Scientist: A helical tryptophan sits at the heart of this site on a phage tail assembly chaperone, and the binder is a nanobody.

The target sequence is: MAAKKLNLKALASSATAGFRTKSVTVAEWEGVAVVLREPSSMAWVEWRQIIKPGEDEAAGKPPSAAQEARRNIDADVVLFIDVLLDEDGQHVFTAEDKELVAGIYGPVHARLLKQALDLSTSPEDAEKKPESQTPNS

The starting nanobody is: QVQLQESGGGLVQPGGSLRLSCAASGFTSSSLYMSWVRQAPGEGREWVSTILWVGGDTYYADSVKGRFTIARDNVKNTLYLLMDSLKSDDTAVYYCARSRAVAFGSKYWGQGTQVTVSS

Backbone model:
């Protein structure tokens, strides 16, 4: 009965569908409420491309401290953009905002990203895992 | 609180093999990637190998490709480095490192284990 009347495509296509989420209040942003979700598979694909060691590193030429810091910021930013939603479940930032977000990225953003990552790695501390999810070991 | 302990080093002849282990304790969350790095006497630290949590992709420095294998055991929360065909140039203290979120997250290091390749 009820399932037949739902718009399944709309339900399944929402940015929060199929993800664990958490609402948080960000004191540093005048107490605004945001929704954090766990990172998507595509965000992890992009993250892998950024974090993988480079040609110079493989040849024994370590990156400078500045190069390493920039790579780490870029990797965090692609995940951060993916996990940050407004109260309506819409992305606050998009891929076009990567340079903007990288330029302002700081402790508040890192804290929010950490909370989003914890949704995937702390089932007892965040949300109860659905029974249908594949167990992680 | 978080502790990483490397083990399995020792003295071996050229061509020999060793398996290094890195056991973690005090961890309450997953690492996003784990690495082995090494430091020979009087040298800077050299990256050796990385394994990613997501996807399980592995990466190796050119100097160890085909000879070393990185692996992890998620149940034991242990990282391994299988080293074959060891050369004198592989002599170093080997450290494991683990990271979560990287820009402002913690990177955890062990105390190191000595590998000496000498005839």
């Amino acid at each position: 009965m009820a399932a037949k009347k739902l718009n399944l495509k709309a339900l399944a296509s929402s940015a929060t569908a199929g993800f664990r989420t958490k609402s948080v209040t960000v004191a540093e942003w005048e107490g605004v409420a945001v929704v954090l979700r766990e990172p998507s598979s595509m965000a992890w694909v992009e993250w892998r491309q950024i974090i993988k060691p480079g040609e110079d590193e493989a040849a024994g030429k370590p990156p400078s401290a500045a190069q390493e810091a920039r790579r780490n910021i870029d990797a965090d930013v692609v995940l951060f953009i993916d996990v940050l939603l407004d109260e309506d479940g819409q992305h606050v930032f998009t891929a076009e905002d990567k340079e903007l977000v990288a330029g302002i990225y700081g402790p508040v953003h890192a804290r929010l990203l950490k909370q989003a990552l914890d949704l995937s790695t702390s089932p007892e501390d965040a949300e109860k895992k659905p029974e249908s999810q594949t167990p992680n070991s | 609180q978080v502790q990483l302990q490397e083990s399995g080093g020792g003295l071996v002849q050229p061509g020999g093999s060793l398996r290094l282990s890195c056991a973690a304790s005090g961890f309450t969350s997953s690492s996003l990637y784990m690495s082995w790095v090494r430091q020979a006497p009087g040298e800077g630290r050299e990256w050796v190998s990385t394994i990613l949590w997501v996807g399980g992709d592995t990466y190796y420095a050119d100097s160890v490709k085909g000879r070393f294998t990185i692996a992890r055991d998620n149940v034991k929360n242990t990282l391994y480095l299988l080293m074959d065909s060891l050369k004198s140039d592989d002599t170093a203290v080997y450290y494991c490192a683990r990271s979560r979120a990287v820009a402002f997250g913690s990177k955890y290091w062990g105390q190191g284990t000595q590998v000496t390749v000498s005839s």

With each chain numbered sequentially, not by an antibody scheme, how do they meet?

Colleague: That tryptophan, target Trp47, lies in a helical patch with Trp44, Arg48 and Ile51, covered by the binder's CDR1 and CDR2 loops. CDR3 reaches target Asp76 and the stretch from Tyr105 to Asp118. All structures and binding effects here come from computation rather than measurement.

Scientist: Suppose Y59Q is introduced. What happens to binding?

Colleague: Predicted binding falls sharply. Tyr59 in CDR2 rests against target Lys52 and Pro53, whereas the glutamine design has no reliable pose. Losing the ring may remove support at that target loop.

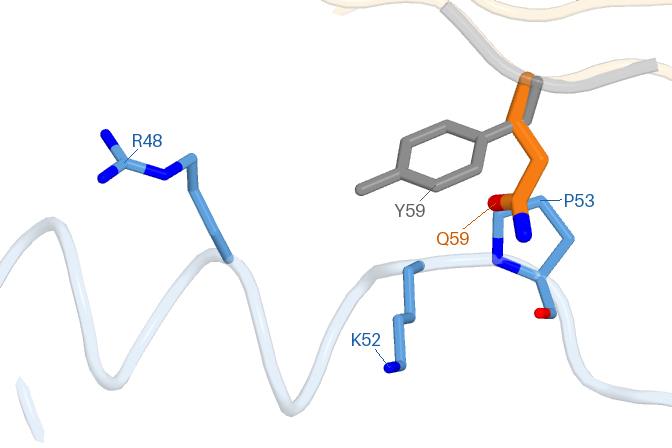
Y59Q laid onto the earlier pose, with the old side chain gray, the new one orange, and target Arg48, Lys52 and Pro53 blue. These views use one predicted model apiece and draw its polar contacts as dashes; the text goes by what most predictions agree on, which may be fewer bonds.

Scientist: What does V102P do to recognition of the target?

Colleague: Recognition is predicted to suffer badly. Val102 in CDR3 touches target Asn72 and makes a backbone hydrogen bond to Asp76. With proline, the binder cannot be placed confidently. Proline restricts the backbone and lacks an amide hydrogen, which may not suit this arrangement.

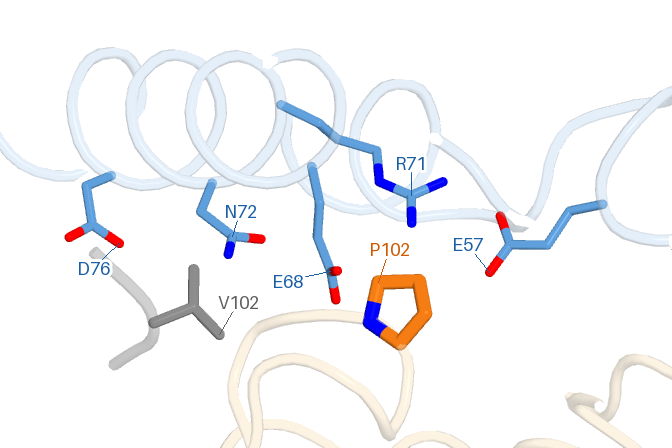
V102P laid onto the earlier pose, near target Asn72 and Asp76.

Scientist: How would Y59W change engagement with the target?

Colleague: It greatly weakens modelled engagement. No dependable pose replaces the tyrosine's packing on target Lys52 and Pro53. Since glutamine also fails, tyrosine's particular size and shape may matter. The starting design remains the best design so far.

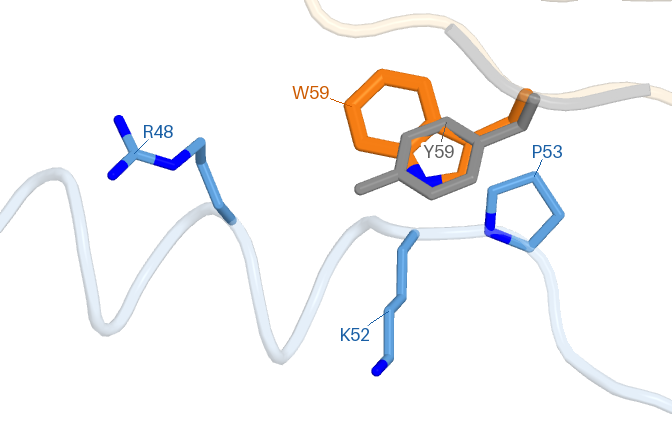
Y59W laid onto the earlier pose, near target Lys52 and Pro53.

Scientist: Is R100D predicted to strengthen or weaken binding?

Colleague: Predicted to strengthen it, so the mutation is kept. Arg100 in CDR3 forms a salt bridge with target Asp118 but sits near the positive Lys114. Aspartate has no stable contact in the shifted pose, so relief of that repulsion is a plausible explanation.

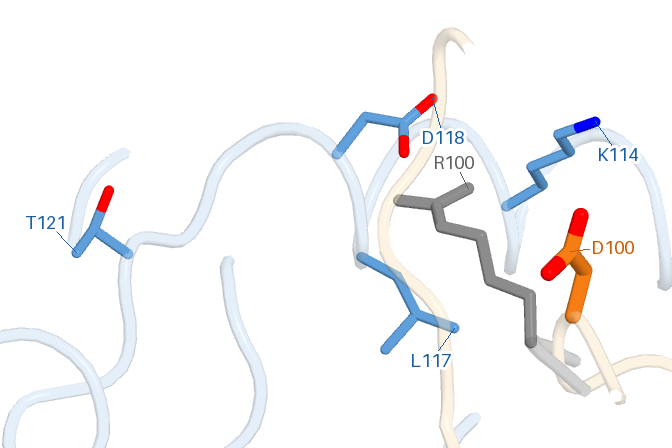
R100D beside target Lys114 and Asp118.

Scientist: With V54Y, would you call the binder stronger or weaker?

Colleague: Neither; it is computed to be comparable, and valine stays. Val54 in CDR2 contacts target Trp44, with a backbone hydrogen bond to Arg48. As the pose moves, tyrosine keeps Trp44 and bonds to target Ser41 instead, apparently an even trade.

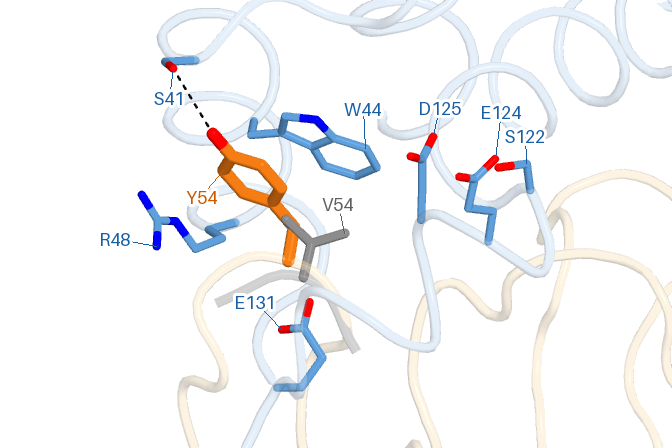
V54Y with target Ser41, Trp44 and Arg48.

Scientist: Is F104M/K107E going to bind worse?

Colleague: Yes, worse in the prediction, and both CDR3 mutations are dropped. Phe104 lies against target Tyr105 and Gly106, while methionine only grazes Gly106 in a shifted pose. Binder Lys107's salt bridge with target Glu68 becomes a meeting of negative charges. Either change could be responsible.

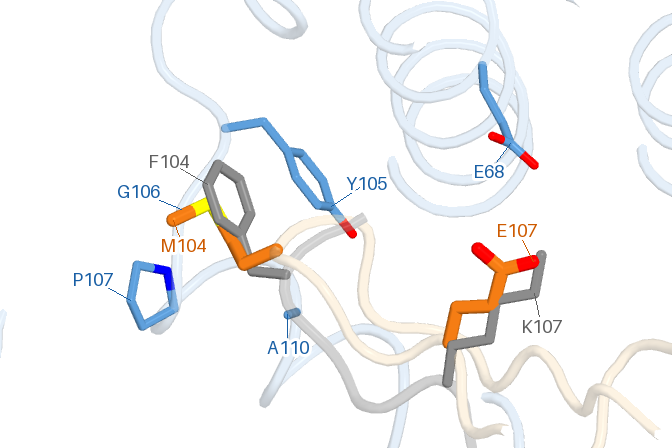
F104M/K107E with target Glu68, Tyr105 and Gly106.

Scientist: Suppose V102P is introduced now, alongside R100D. What happens?

Colleague: Predicted binding increases, making this the best design so far. Binder Val102 now touches target Ala110 and no longer bonds to Asp76. Proline keeps Ala110 and adds Lys114 as the pose adjusts. With no backbone bond there to lose, its rigid ring may now fit, so a mutation's effect can depend on its neighbours.

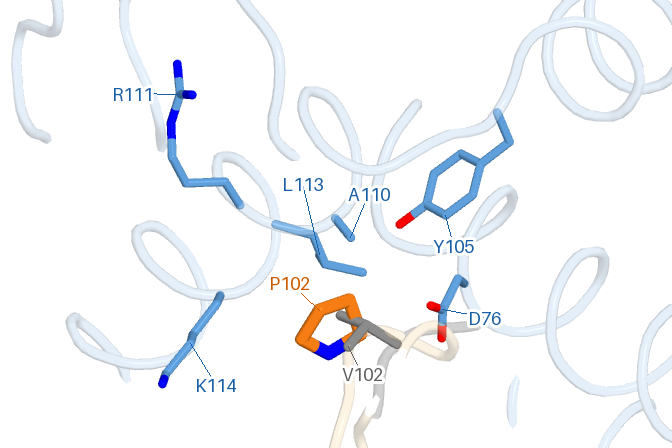
V102P beside target Ala110 and Lys114.

Scientist: Can you explain the effect of W53L on recognition?

Colleague: Predicted recognition looks essentially the same, so tryptophan stays. Neither residue at this CDR2 position holds a lasting target contact. A new contact between framework Glu46 and target Gly60 brings no evident benefit.

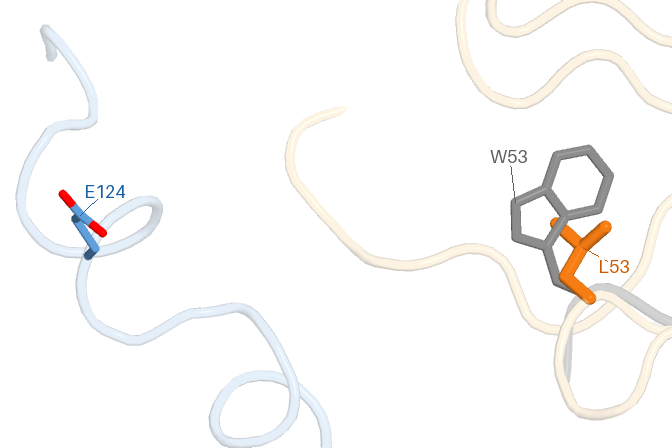
W53L with target Glu124.

Scientist: How would P102R change engagement?

Colleague: It weakens predicted engagement severely, and proline stays. Arginine keeps target Lys114 but loses Ala110. The pose shifts, and although binder Ala101 gains target Leu113, binder Ala103 loses target Asn72 and its backbone bond to Asp76. A long positive side chain beside a lysine may displace the loop.

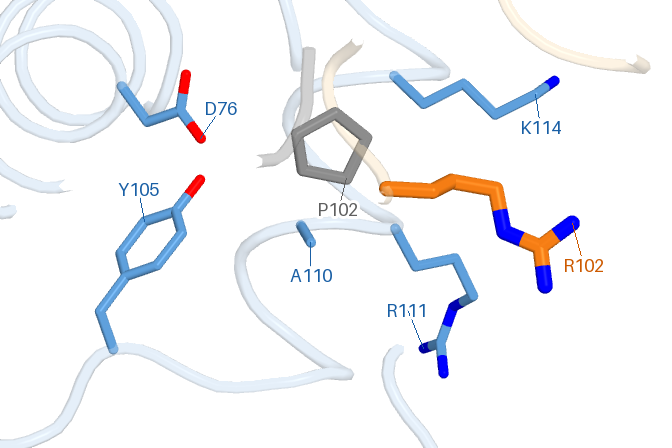
P102R with target Asp76, Ala110 and Lys114.

Scientist: Should F104I strengthen or weaken binding?

Colleague: Neither; predicted binding stays about the same. Isoleucine exchanges the ring's contacts with target Tyr105 and Gly106 for Ile73, so one packing arrangement seems to substitute for another. Phenylalanine is retained.

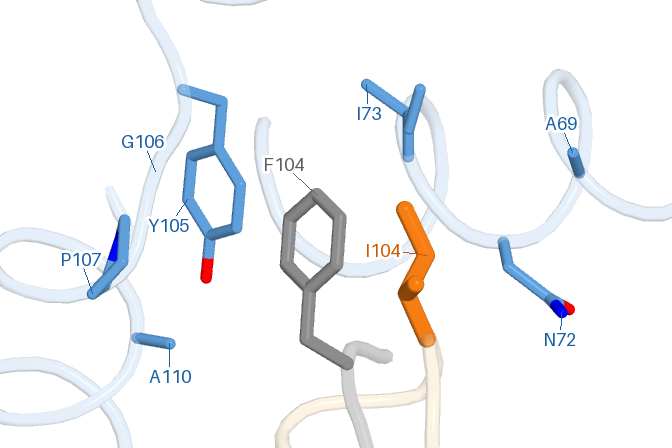
F104I with target Ile73, Tyr105 and Gly106.

Scientist: Would Y33I/A101M make a stronger or weaker binder?

Colleague: Stronger, by prediction, and both mutations carry forward. Ile33 in CDR1 keeps tyrosine's contacts with target Trp47 and Ile51. In CDR3, Ala101 only brushes target Leu117, whereas methionine reaches Ala110, Leu113, Lys114 and Leu117, plausibly filling a largely hydrophobic helix face.

The pose also moves. Binder Pro102 leaves target Ala110 for Trp47 and Ile51, binder Ser29 hydrogen-bonds to target Lys114, and binder Lys107 loses its salt bridge. Neither mutation can be credited alone.

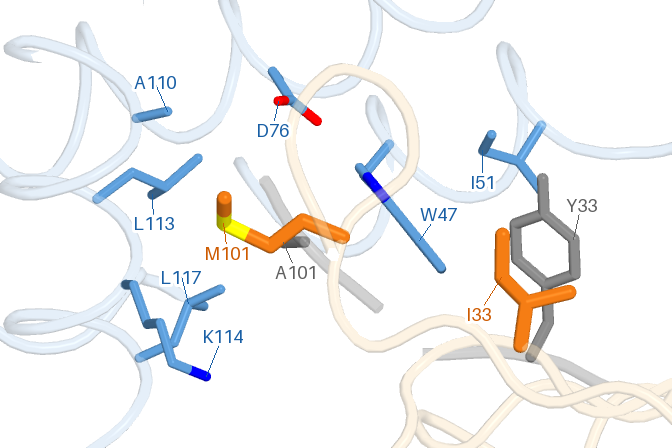
Y33I/A101M with target Trp47, Ile51, Leu113 and Leu117.

Scientist: Is A103W going to bind worse?

Colleague: Yes, it is expected to, so alanine stays. Ala103 in CDR3 nestles against target Asn72, Ile73 and Asp76, while tryptophan keeps only the backbone bond to Asp76. In the altered pose, binder Met101 gains target Asp76, but it and Ser29 lose target Lys114, and binder Leu32 loses target Trp44. The ring is probably too bulky.

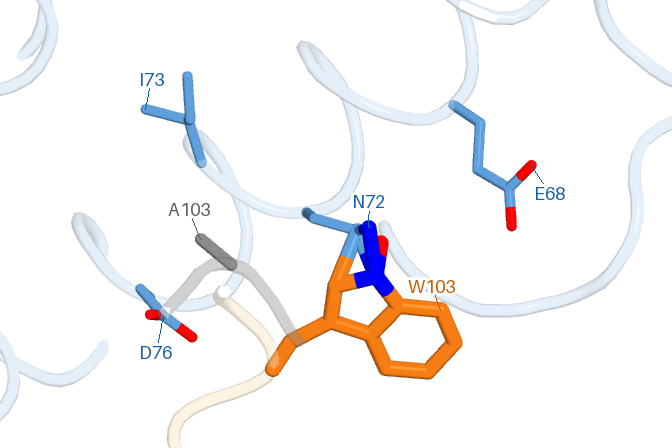
A103W with target Asn72, Ile73 and Asp76.

Scientist: What happens to binding with D57E/A103T?

Colleague: Computed binding decreases, and neither is kept. In CDR2, glutamate preserves Asp57's salt bridge with target Arg48. Threonine scarcely reaches target Asp76, losing alanine's packing and backbone bond. The pose shifts: binder Met101 trades target Leu113 and Lys114 for Trp47, binder Pro102 gains target Ala110 and Lys114, and binder Ser29 loses its bond. Crowding by the branched threonine seems likely, though it is not isolated.

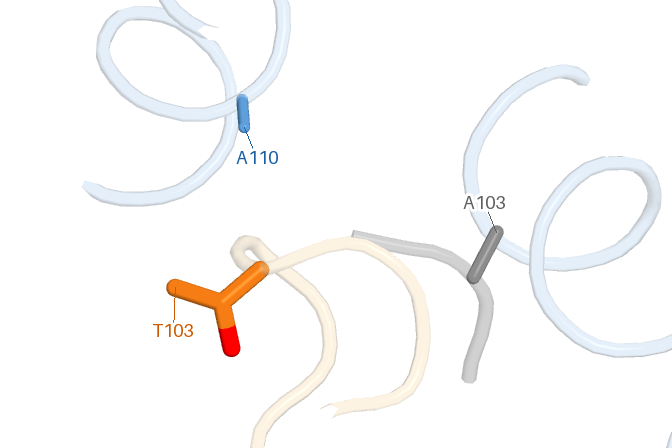
A103T near target Ala110, with the old binder laid onto the new pose.

Scientist: How does W53Y affect recognition?

Colleague: Modelled recognition is essentially unchanged, so tryptophan stays. Binder Trp53 now skims target Trp44 and Ser120, and tyrosine makes no persistent contact. There seems little to lose here.

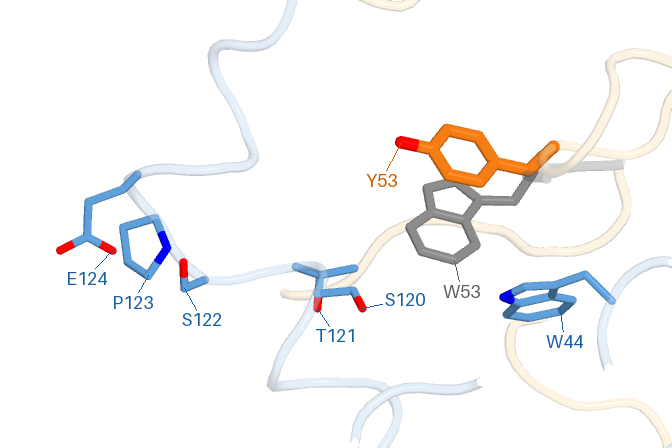
W53Y with target Trp44 and Ser120.

Scientist: How would V54I/M101S change engagement?

Colleague: It weakens predicted engagement, and the pair is set aside. Isoleucine touches target Trp44 as valine does. Serine hydrogen-bonds to target Asp76 but gives up methionine's whole helix patch. Binder Pro102 also loses target Trp47 and Ala75, and binder Phe104 loses target Pro107. Lost hydrophobic packing is the likelier cause, although isoleucine may contribute.

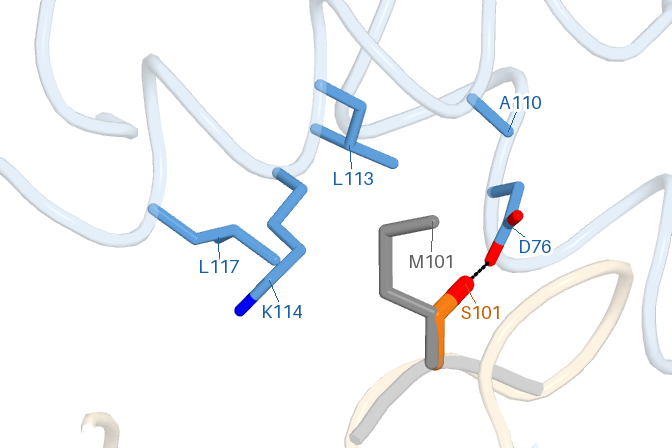
M101S with target Asp76, Leu113 and Leu117.

Scientist: Is L32G/V54A predicted to strengthen or weaken binding?

Colleague: Predicted to weaken it, so neither carries forward. Leu32 in CDR1 covers target Trp44 and Trp47, and glycine holds neither, while alanine at binder position 54 still reaches Trp44. As the pose moves, binder Lys107 regains target Glu68, but Ser29, Met101 and Pro102 lose target Lys114, Leu113 and Trp47, respectively. The smaller residues probably leave the tryptophans poorly covered.

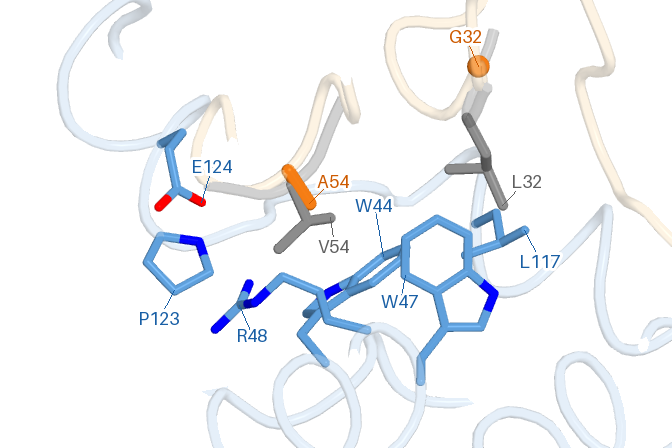
L32G/V54A with target Trp44 and Trp47.

Scientist: If W53L/M101P were made, would the binder be stronger or weaker?

Colleague: Weaker in the prediction, leaving the best design so far unchanged. Leucine loses only tryptophan's glancing contacts. The new proline keeps target Leu117 but swaps Ala110, Leu113 and Lys114 for Trp44, Trp47 and Leu79. In the shifted pose, binder Leu32 and Pro102 lose target Trp47, Pro102 moves to target Ala110 and Lys114, and binder Ser29 loses its bond. Since W53L alone is neutral in an earlier design, M101P is the likelier cause.

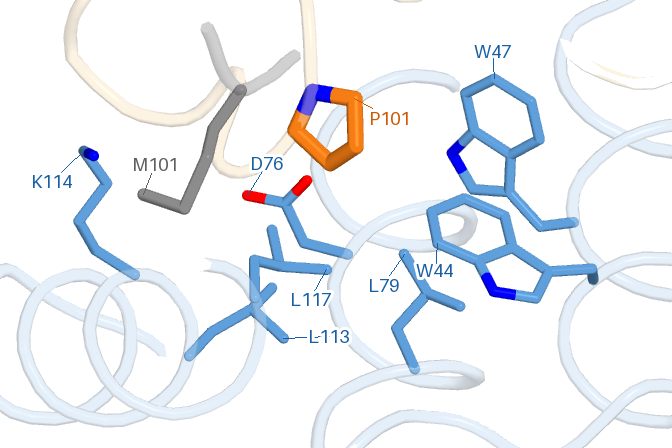
M101P with target Trp44, Trp47, Leu79 and Leu117.

Scientist: Is S29A going to bind worse?

Colleague: No, about equally, as modelled, and serine stays. Ser29 in CDR1 hydrogen-bonds to target Lys114, while alanine just brushes Lys114 and Asp118. That bond appears dispensable.

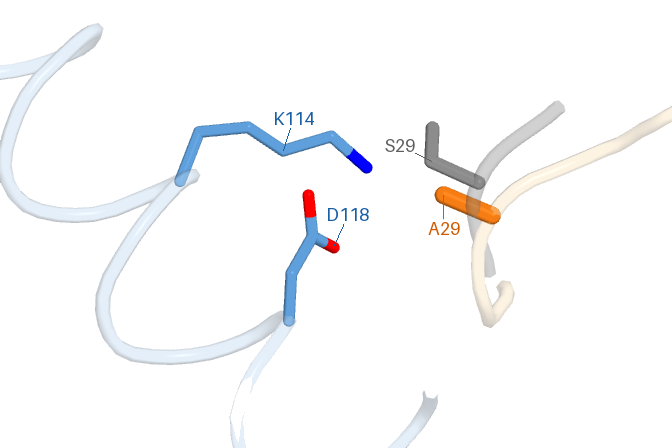
S29A with target Lys114 and Asp118.

Scientist: Which design is best overall?

Colleague: The one carrying Y33I/R100D/A101M/V102P. It is predicted to bind far better than the start, with a confidently modelled interface in which binder Asp100 forms a salt bridge with target Lys114.

Its sequence is: QVQLQESGGGLVQPGGSLRLSCAASGFTSSSLIMSWVRQAPGEGREWVSTILWVGGDTYYADSVKGRFTIARDNVKNTLYLLMDSLKSDDTAVYYCARSDMPAFGSKYWGQGTQVTVSS

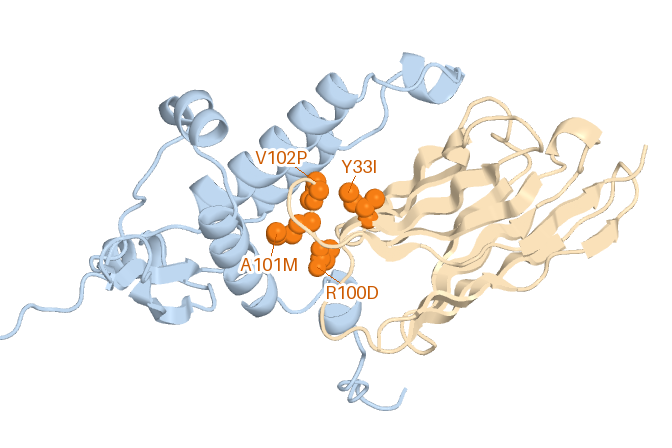
The whole final complex, with the target pale blue, the binder pale orange and side chains that differ from the start as orange spheres.

Scientist: What does this target want from a binder?

Colleague: The predictions favor hydrophobic cover over target Trp44, Trp47 and Ile51, supplied by binder Leu32, Ile33, Leu52, Val54 and Pro102. That proline helps only once Asp100 is present. Nearby, they favor binder Tyr59 against target Lys52 and Pro53, while an acidic residue at binder position 57 pairs with target Arg48.

In CDR3, they favor a negative charge at 100 near target Lys114, a long hydrophobic side chain at 101, a small alanine at 103 with its backbone bonded to target Asp76, and phenylalanine or isoleucine at 104. Binder positions 29 and 53 tolerate the replacements tried.

They disfavor glutamine or tryptophan at binder position 59, arginine near target Lys114, and bulk at binder position 103. On the less direct evidence of paired mutations, they also argue against glycine at 32, serine or proline at 101, and methionine at 104 together with glutamate at 107.